# Fitting a nanobody to chloramphenicol acetyltransferase

How does a binder grip a surface where greasy side chains sit among hydroxyls, charges and exposed backbone? Covering a nonpolar patch is usually favorable, but covering a polar group means replacing the hydrogen bonds it makes with water. A site formed by helices, strands and loops on chloramphenicol acetyltransferase from Cytophagales poses this problem to a nanobody.

All structures and binding effects here come from a prediction model, not from laboratory tests.

Target: MGYKYLNIEKWSRKDHFLFFSKFEEPFFGICSRVDCTKAIQTCKNNGYSFFQFYLHACLQAVNSIIDFRYRIQEGKVLVYDEIGASSTVNRPNGTFGFSYIPFERDFIQFSSQTTTILEEVRNSKELLPSGSADNVIHFSVLPWLDFTSVSHARPFSAEDSCPKITIGKVIEHNGKSSFAVSIHAHHALMDGYHIGLFVEAFQNQLDS

Starting nanobody: EVQLVESGGGLVQAGGSLRLSCVASGIILSLSAMAWYRQPPGNERDWVATIQSSRLFYADSVKGRFTVSRDNAKNTLYLQMNSLEPEDTATYYCWDGDDGIWGQGTLVTVSS

Folding the sequences together gives this model.
């Protein structure tokens, strides 16, 4: 898994990067809603895990938009070839753990590997069993809440520039199913335009 | 409202068999990671078996004796328990790992 440095001097967002890099709280958040009716039908028809299906759809969307593959390290911008997920996993004691889930373009291979990873994390007591990496999105699910907004805990001085994506409770209404999706991103790396591209790509992947 | 309701527990002699059921409402079982746990008297809950995406996982202590399965048409999870031993005495719980929801449990007592 590799990366390259972005040439900031030739980047159209150079001035935006420099401006927002000065912010103490540089993340912005947008909450939207997507239709998951077809995704649920696909999972029922094929015996797929719904969580793994929409996580894979999310990672497909993330990996299709170069700005979501940008990360900030020591004042420079890395461009990762591929982005996985650091995902929360419910544990039987009512707490959660974190899993590192690599991206695989083929869903069946992704699902097979992810199933094994999730089972290991569910039975582990470690909060961060494999350490931290920044070639991920931070992915969480609040299956109990149909939220309208989300805010995240993070250290003020964190070198963290990973997008935070949260999925809400599935709501059924008149034969349609949907859930909220919250996207928090580092404003030095992207704008609301890129969030719009993500939501469209994610919707397309859920429907494919 | 999501509910998981276990049944099929009871008293059985060592070497015997039981089949436990967990009926779900408000969710579709096949979409979630579903598991069985058991709590021996005075102890913590121990993992028994998991089914997710048609893959099956078992604790070493039950491998070869217990089988987890589901019936999607009935939205029901099963645990077939064979060659029961007194150490299998516990309250057995169904758990939906994706939603973090427990059933109320069913007691299994294995007498020697």
């Amino acid at each position: 898994m590799g990366y390259k440095y972005l040439n900031i001097e030739k980047w159209s967002r150079k001035d935006h990067f420099l401006f927002f890099s000065k912010f103490e709280e540089p993340f912005f958040g947008i909450c939207s809603r997507v239709d998951c009716t077809k995704a649920i039908q696909t999972c029922k028809n094929n015996g797929y895990s719904f969580f793994q299906f929409y996580l894979h759809a999310c990672l497909q969307a993330v990996n299709s938009i170069i700005d979501f593959r940008y990360r900030i390290q020591e004042g420079k911008v890395l461009v990762y070839d591929e982005i996985g997920a650091s995902s929360t996993v419910n544990r039987p004691n009512g707490t959660f753990g974190f899993s590192y889930i690599p991206f695989e373009r083929d869903f069946i291979q992704f699902s097979s590997q992810t199933t094994t990873i999730l089972e290991e994390v569910r039975n582990s007591k470690e909060l961060l069993p494999s350490g931290s990496a920044d070639n991920v999105i931070h992915f969480s699910v609040l299956p109990w809440l149909d939220f309208t907004s989300v805010s995240h805990a993070r250290p003020f001085s964190a070198e963290d520039s990973c997008p935070k994506i949260t999925i809400g409770k599935v709501i059924e209404h008149n034969g349609k199913s949907s859930f909220a999706v919250s996207i928090h991103a580092h404003h030095a790396l992207m704008d609301g335009y890129h969030i719009g591209l993500f939501v469209e790509a994610f919707q397309n992947q859920l429907d494919s | 409202e999501v509910q998981l309701v276990e049944s099929g527990g009871g008293l059985v002699q060592a070497g015997g068999s039981l089949r436990l059921s967990c009926v779900a409402s408000g969710i579709i079982l096949s979409l979630s990671a579903m598991a069985w746990y058991r709590q021996p008297p005075g102890n913590e809950r121990d993992w028994v078996a998991t089914i997710q995406s048609s893959r099956l996982f078992y604790a070493d202590s039950v491998k070869g004796r217990f089988t987890v399965s589901r019936d999607n048409a009935k939205n029901t999870l099963y645990l077939q328990m064979n060659s029961l031993e007194p150490e299998d005495t516990a309250t057995y719980y169904c758990w939906d790992g994706d939603d973090g929801i427990w059933g109320q449990g069913t007691l299994v007592t294995v007498s020697s």

Residues are numbered sequentially along each chain, not by an antibody scheme. Mutations are always in the binder, and each variant is built on and compared with the best design so far.

## The binding loops CDR1 and CDR2

Problem: Is the L31I variant, altered in CDR1, predicted to improve on the starting design?

Solution: Yes, and it is carried forward. Like leucine, isoleucine rests against the target's C43, K44 and F50 and shares a backbone hydrogen bond with F50. The binder's S53 loses its bond to the target's S49 backbone, so the contacts do not explain the gain.

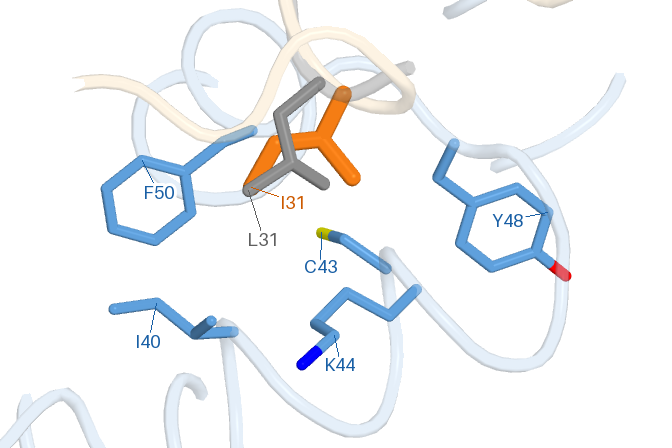
L31I beside target C43, K44 and F50, with the old side chain gray, the new one orange and target residues blue. These views use one predicted model apiece and draw its polar contacts as dashes; the description keeps to bonds found in a majority of the models.

Problem: Is this binder improved by S54R, R55N and F57L, all in CDR2?

Solution: It appears so in the model, and all three are kept. R54 reaches the target's N46 backbone, whereas serine only grazed G47. N55 trades arginine's hydrogen bonds to target S112 and T116 for bonds to S111 and T115. L57 covers target T115 and E119 as phenylalanine did. A short amide plausibly suits this hydroxyl-rich helix, but no single mutation can take the credit.

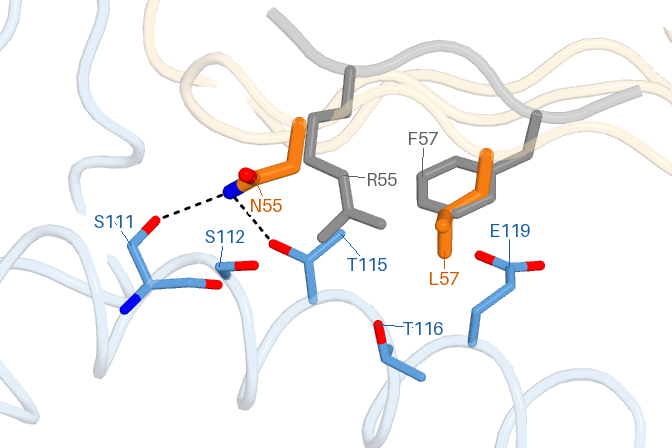
R55N and F57L beside target S111, S112, T115, T116 and E119.

Problem: Is the variant with I28S and R54T predicted to bind worse than the best design so far?

Solution: Yes, it is worse. Serine in CDR1 scarcely reaches the target's K44, against which isoleucine packed, and threonine loses arginine's bond to the target's N46 backbone. Either shortening could be responsible.

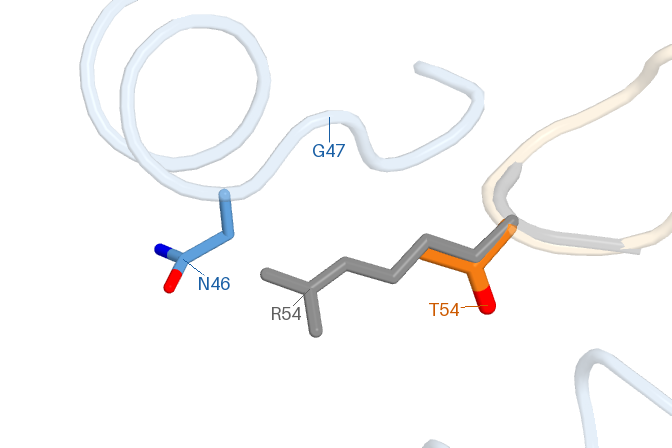
R54T beside target N46 and G47.

Problem: You are deciding whether to order the variant with S53L and N55L. Is its predicted binding better or worse?

Solution: Much worse, and the model cannot place the binder reliably. S53 was hydrogen bonding to the target's S49 backbone and S111, and N55 to S111 and T115. Leucine side chains cannot make such bonds, which may explain the drop.

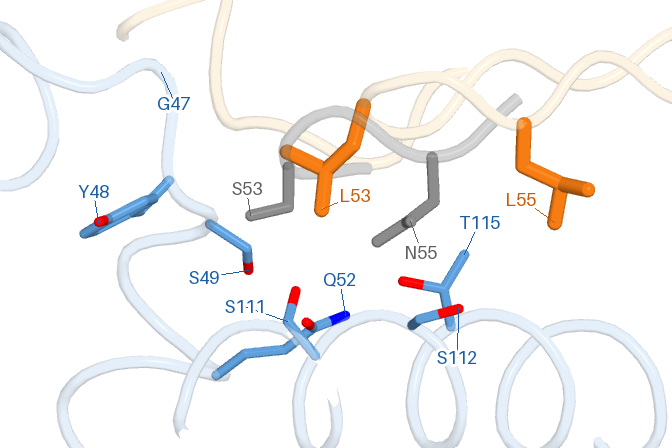
S53L and N55L with target Y48, S49, S111, S112 and T115.

## Around the target's R122

Problem: Are S30D and A33M in CDR1, together with D98H in CDR3, predicted to be an improvement?

Solution: No, they are a large step backward, with no dependable bound structure. Previously, S30 brushed target G47 and Y48, A33 brushed R122, and the D98 backbone bonded to N90. Crowding or altered charge could be at fault, but the three effects cannot be separated.

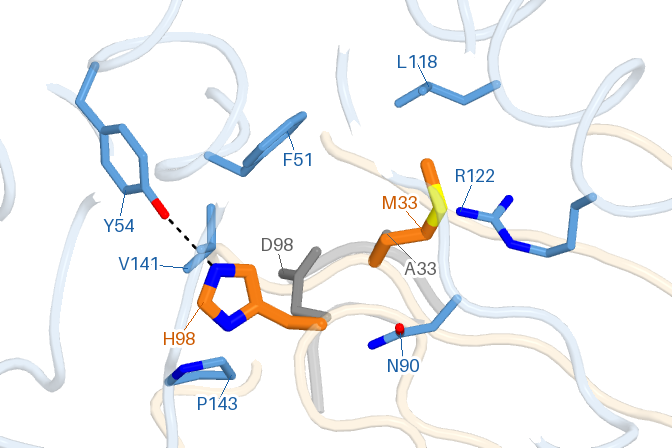
D98H and A33M with target N90, L118, R122 and P143.

Problem: Is this binder improved by T50H in CDR2?

Solution: It appears not; predicted binding falls sharply. Histidine keeps threonine's packing and hydrogen bond with target E119 and adds a bond to R122. Meanwhile, the binder's Q52 gives up R122 and bonds to the target's own Q52. The larger ring may be displacing a useful neighbor.

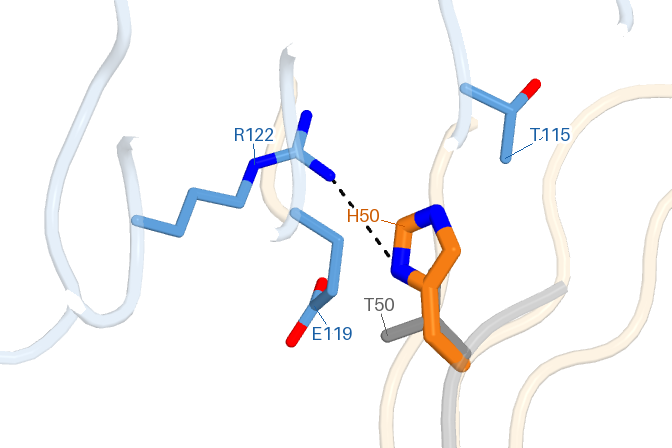
T50H beside target T115, E119 and R122.

## Along the target's helices

Problem: Is the variant with I31L and S53G expected to bind worse than the best design so far?

Solution: No, it is better, and both mutations are carried forward. The restored leucine makes the same contacts as isoleucine. Glycine surrenders serine's hydrogen bonds to target S49 and S111 and only skims G47, Y48 and S49. The contacts do not account for the gain, though glycine may let the loop settle more comfortably.

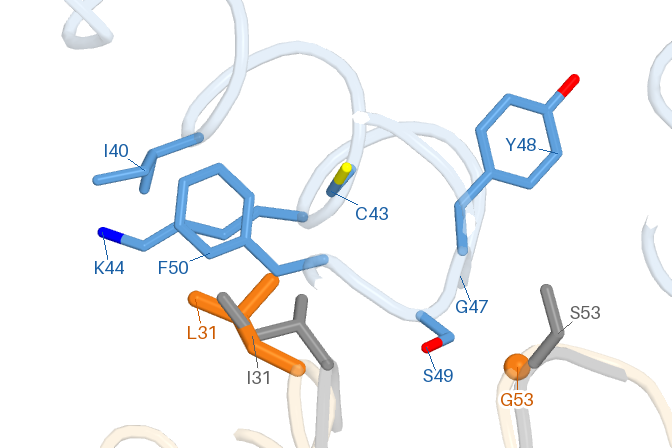
I31L and S53G beside target C43, K44, G47, Y48, S49 and F50.

Problem: Suppose you could order N55L alone. Would you expect better or worse binding?

Solution: Predicted binding is far worse. Leucine still lies against target S112 and T115 but loses the hydrogen bonds to S111 and T115, and the binder's L57 slips off T115. Since the two side chains are similar in size, the amide's polarity is probably what matters.

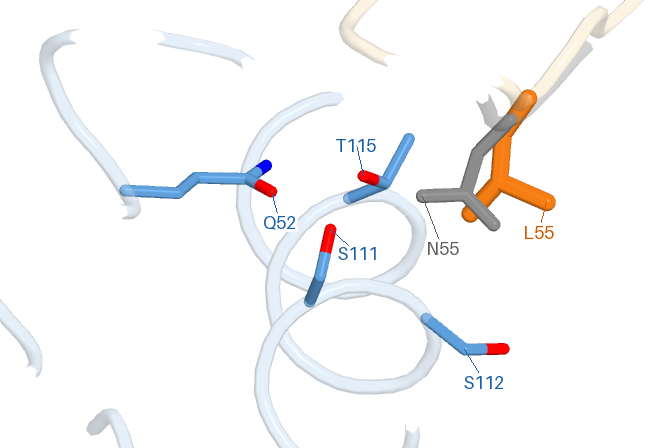
N55L beside target S111, S112 and T115.

Problem: Is the variant with I28V and L57F predicted to be an improvement?

Solution: No, it is a big step backward. Valine still meets target K44, and phenylalanine still meets T115 and E119. However, the binder's N55 loses its bond to S111 and its packing on S112, and the binder's Q52 stops packing against the target's Q52. The ring may disturb CDR2, although valine could contribute.

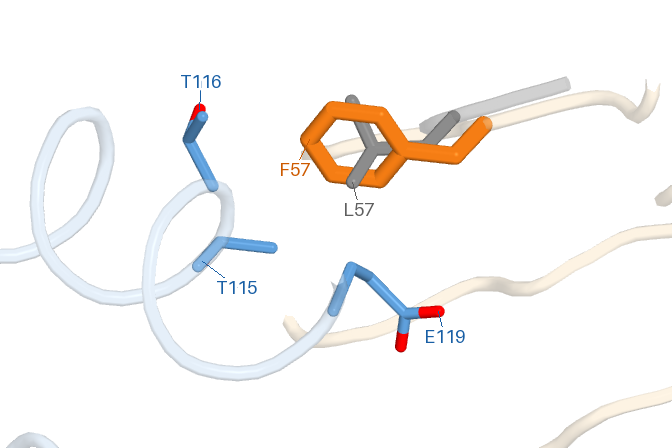
L57F beside target T115, T116 and E119.

Problem: Is this binder improved by L31S, R54K and D98E?

Solution: It appears not; modelled binding worsens greatly. S31 still touches target F50 and gains a backbone bond to S49, but loses C43, K44 and the F50 backbone bond. K54 keeps arginine's hydrogen bonds but leaves target Y48, while E98 retains the backbone bond to N90. The binder's I28 and D99 also release target K44 and W144. Lost nonpolar packing is a plausible cause, though unproven.

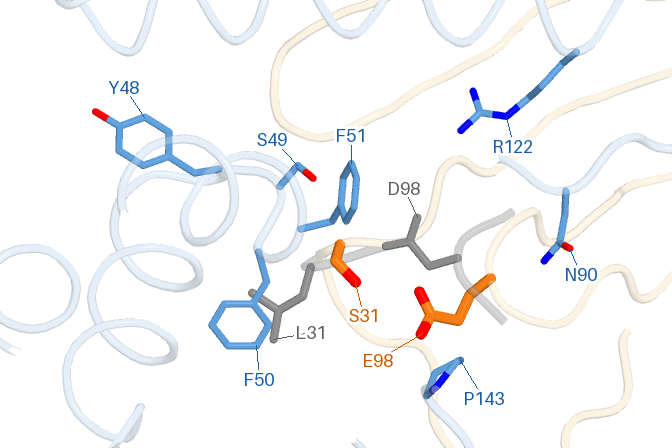
L31S and D98E with target S49, F50, N90 and R122.

## CDR2 and its neighbors

Problem: Is the Q52H variant predicted to bind worse than the best design so far?

Solution: Yes, much worse. Glutamine hydrogen bonds to target S49 and R122. Histidine keeps S49 and the local packing, but bonds to the target's Q52 in place of R122. This suggests that the link to R122 matters.

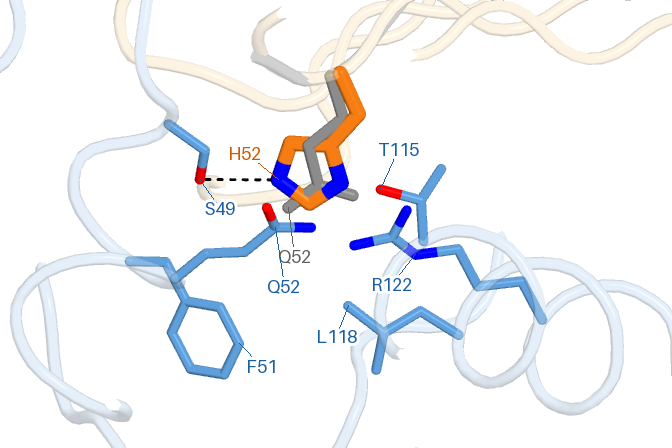
Q52H beside target S49, Q52 and R122.

Problem: You are considering an order for Q52N. Is its predicted binding better or worse?

Solution: Worse; binding drops in the model. The shorter amide keeps the bond to target S49 but loses R122 and the packing against S49 and Q52. The binder's D98 gains a salt bridge to R122, which apparently does not make up for glutamine's reach.

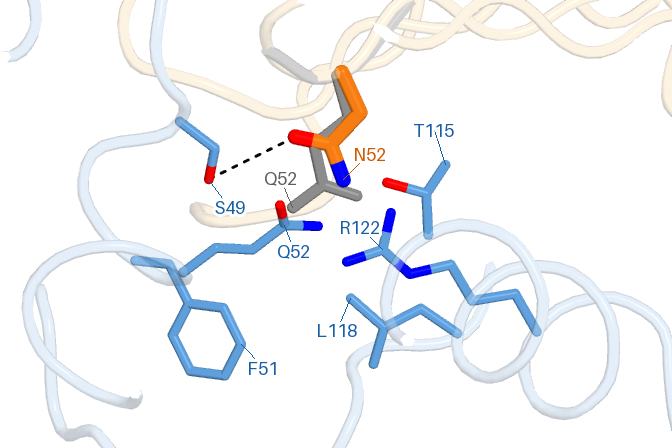
Q52N beside target S49, Q52 and R122.

Problem: Is the R54L variant predicted to be an improvement?

Solution: No, it is roughly equal, so arginine stays. Leucine loses the hydrogen bonds to the target's N46 and G47 backbone but packs against G47 and Y48, while the binder's framework R70 picks up a bond to G47. These exchanges may cancel, and a positive charge at 54 seems dispensable.

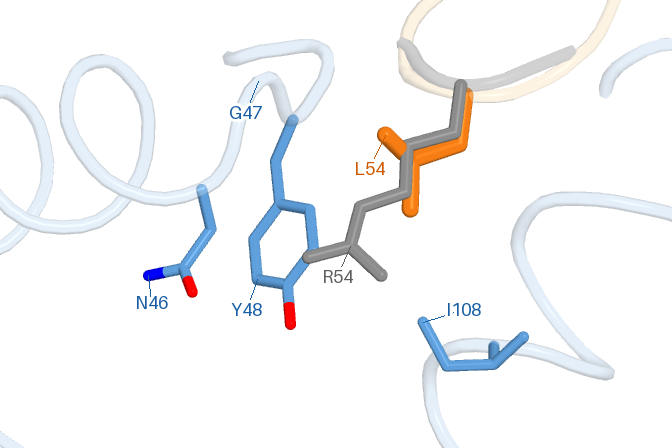
R54L beside target N46, G47 and Y48.

Problem: Is this binder improved by G53Y?

Solution: It appears not; predicted binding is far poorer, and no credible complex emerges. Glycine sat just within reach of target G47, Y48 and S49, where there is probably no room for an aromatic ring.

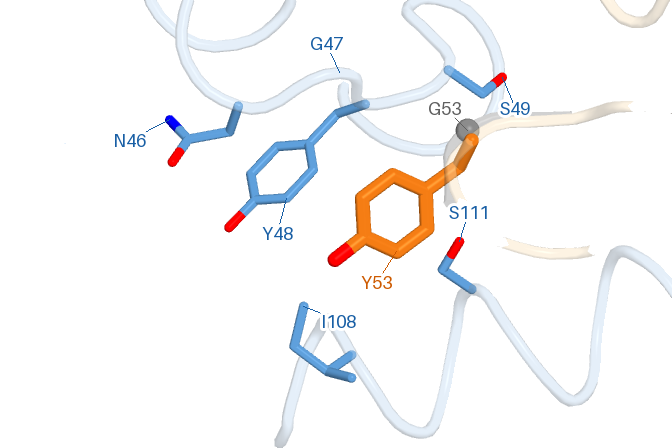
G53Y with target G47, Y48, S49 and S111.

Problem: Is the A33D variant expected to bind worse than the best design so far?

Solution: Yes, it is worse. Aspartate forms a salt bridge with target R122, which alanine hardly touched, while the binder's framework W47 loses contact with N123. Stripping water from a carboxylate may cost more than the bridge repays.

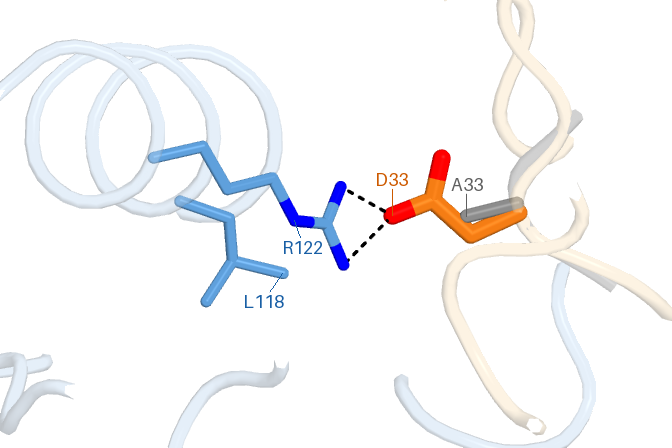
A33D beside target L118 and R122.

Problem: Before ordering the variant with L31F and L57F, would you predict better or worse binding?

Solution: Far worse, according to the model. The rings reach further, F31 to target I40 and F57 to T116, but the backbone bond to F50 disappears. So do the bonds from binder N55 to target S111 and from binder D99 to target W144. Extra bulk at either position may pry polar partners apart.

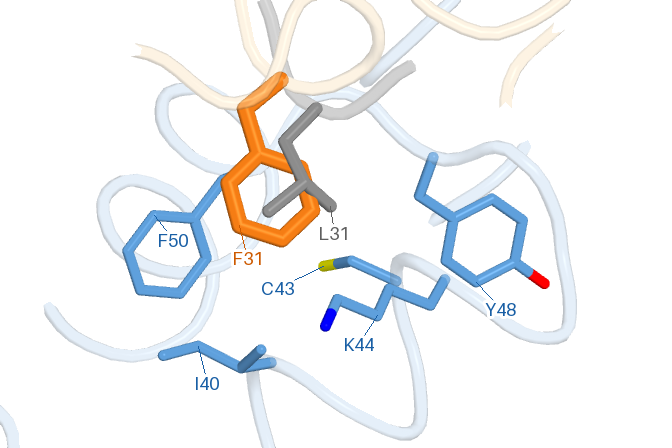
L31F beside target I40, C43, K44 and F50.

Problem: Is the T50S variant predicted to be an improvement?

Solution: No, it is a step backward. Serine keeps the hydrogen bond to target E119 but loses the packing, which suggests that threonine's methyl group is useful.

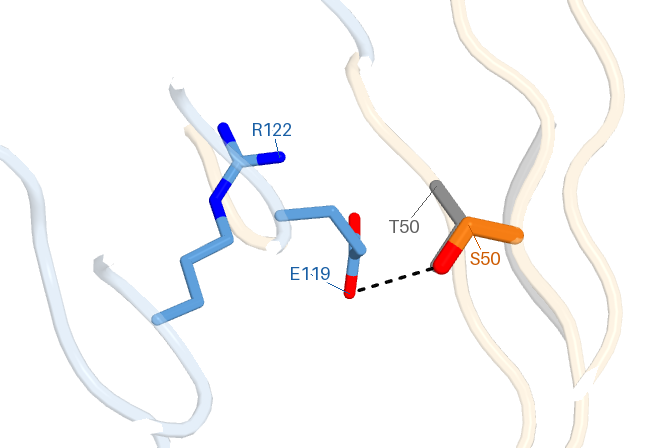
T50S beside target E119 and R122.

## What this target wants

The best design overall carries S53G, S54R, R55N and F57L. It is predicted to bind far better than the start, with a confidently modelled interface.

Final nanobody: EVQLVESGGGLVQAGGSLRLSCVASGIILSLSAMAWYRQPPGNERDWVATIQGRNLLYADSVKGRFTVSRDNAKNTLYLQMNSLEPEDTATYYCWDGDDGIWGQGTLVTVSS

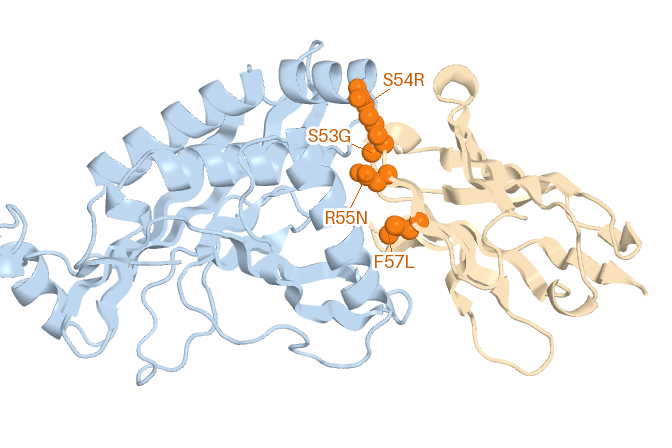
The final complex, with the target pale blue, the binder pale orange and side chains that differ from the start shown as orange spheres.

The predictions favor medium-sized aliphatic side chains in CDR1: I28 against target K44, and leucine or isoleucine at 31 against C43, K44 and F50. In CDR2 they favor closely fitted polar groups, with T50 meeting target E119, Q52 spanning S49 and R122, and N55 bonding to S111 and T115. Position 53 does best small, and 54 accepts arginine or leucine. Leucine is preferred at 57, though it is only ever changed alongside other residues.

The binder's Y37, W95 and W102 pack around target P92, W47 meets E119 and N123, and the CDR3 backbone bonds to N90 and W144. Apart from position 98, these supports go unmutated, so their importance is inferred from contacts alone.

The predictions argue against rings at binder positions 50, 52 and 53 and, less certainly, at 31 and 57. They also disfavor shortening 50 or 52, making 55 nonpolar, and placing aspartate at 33. On this surface, side chains that match in both length and polarity appear to count for more than added contacts.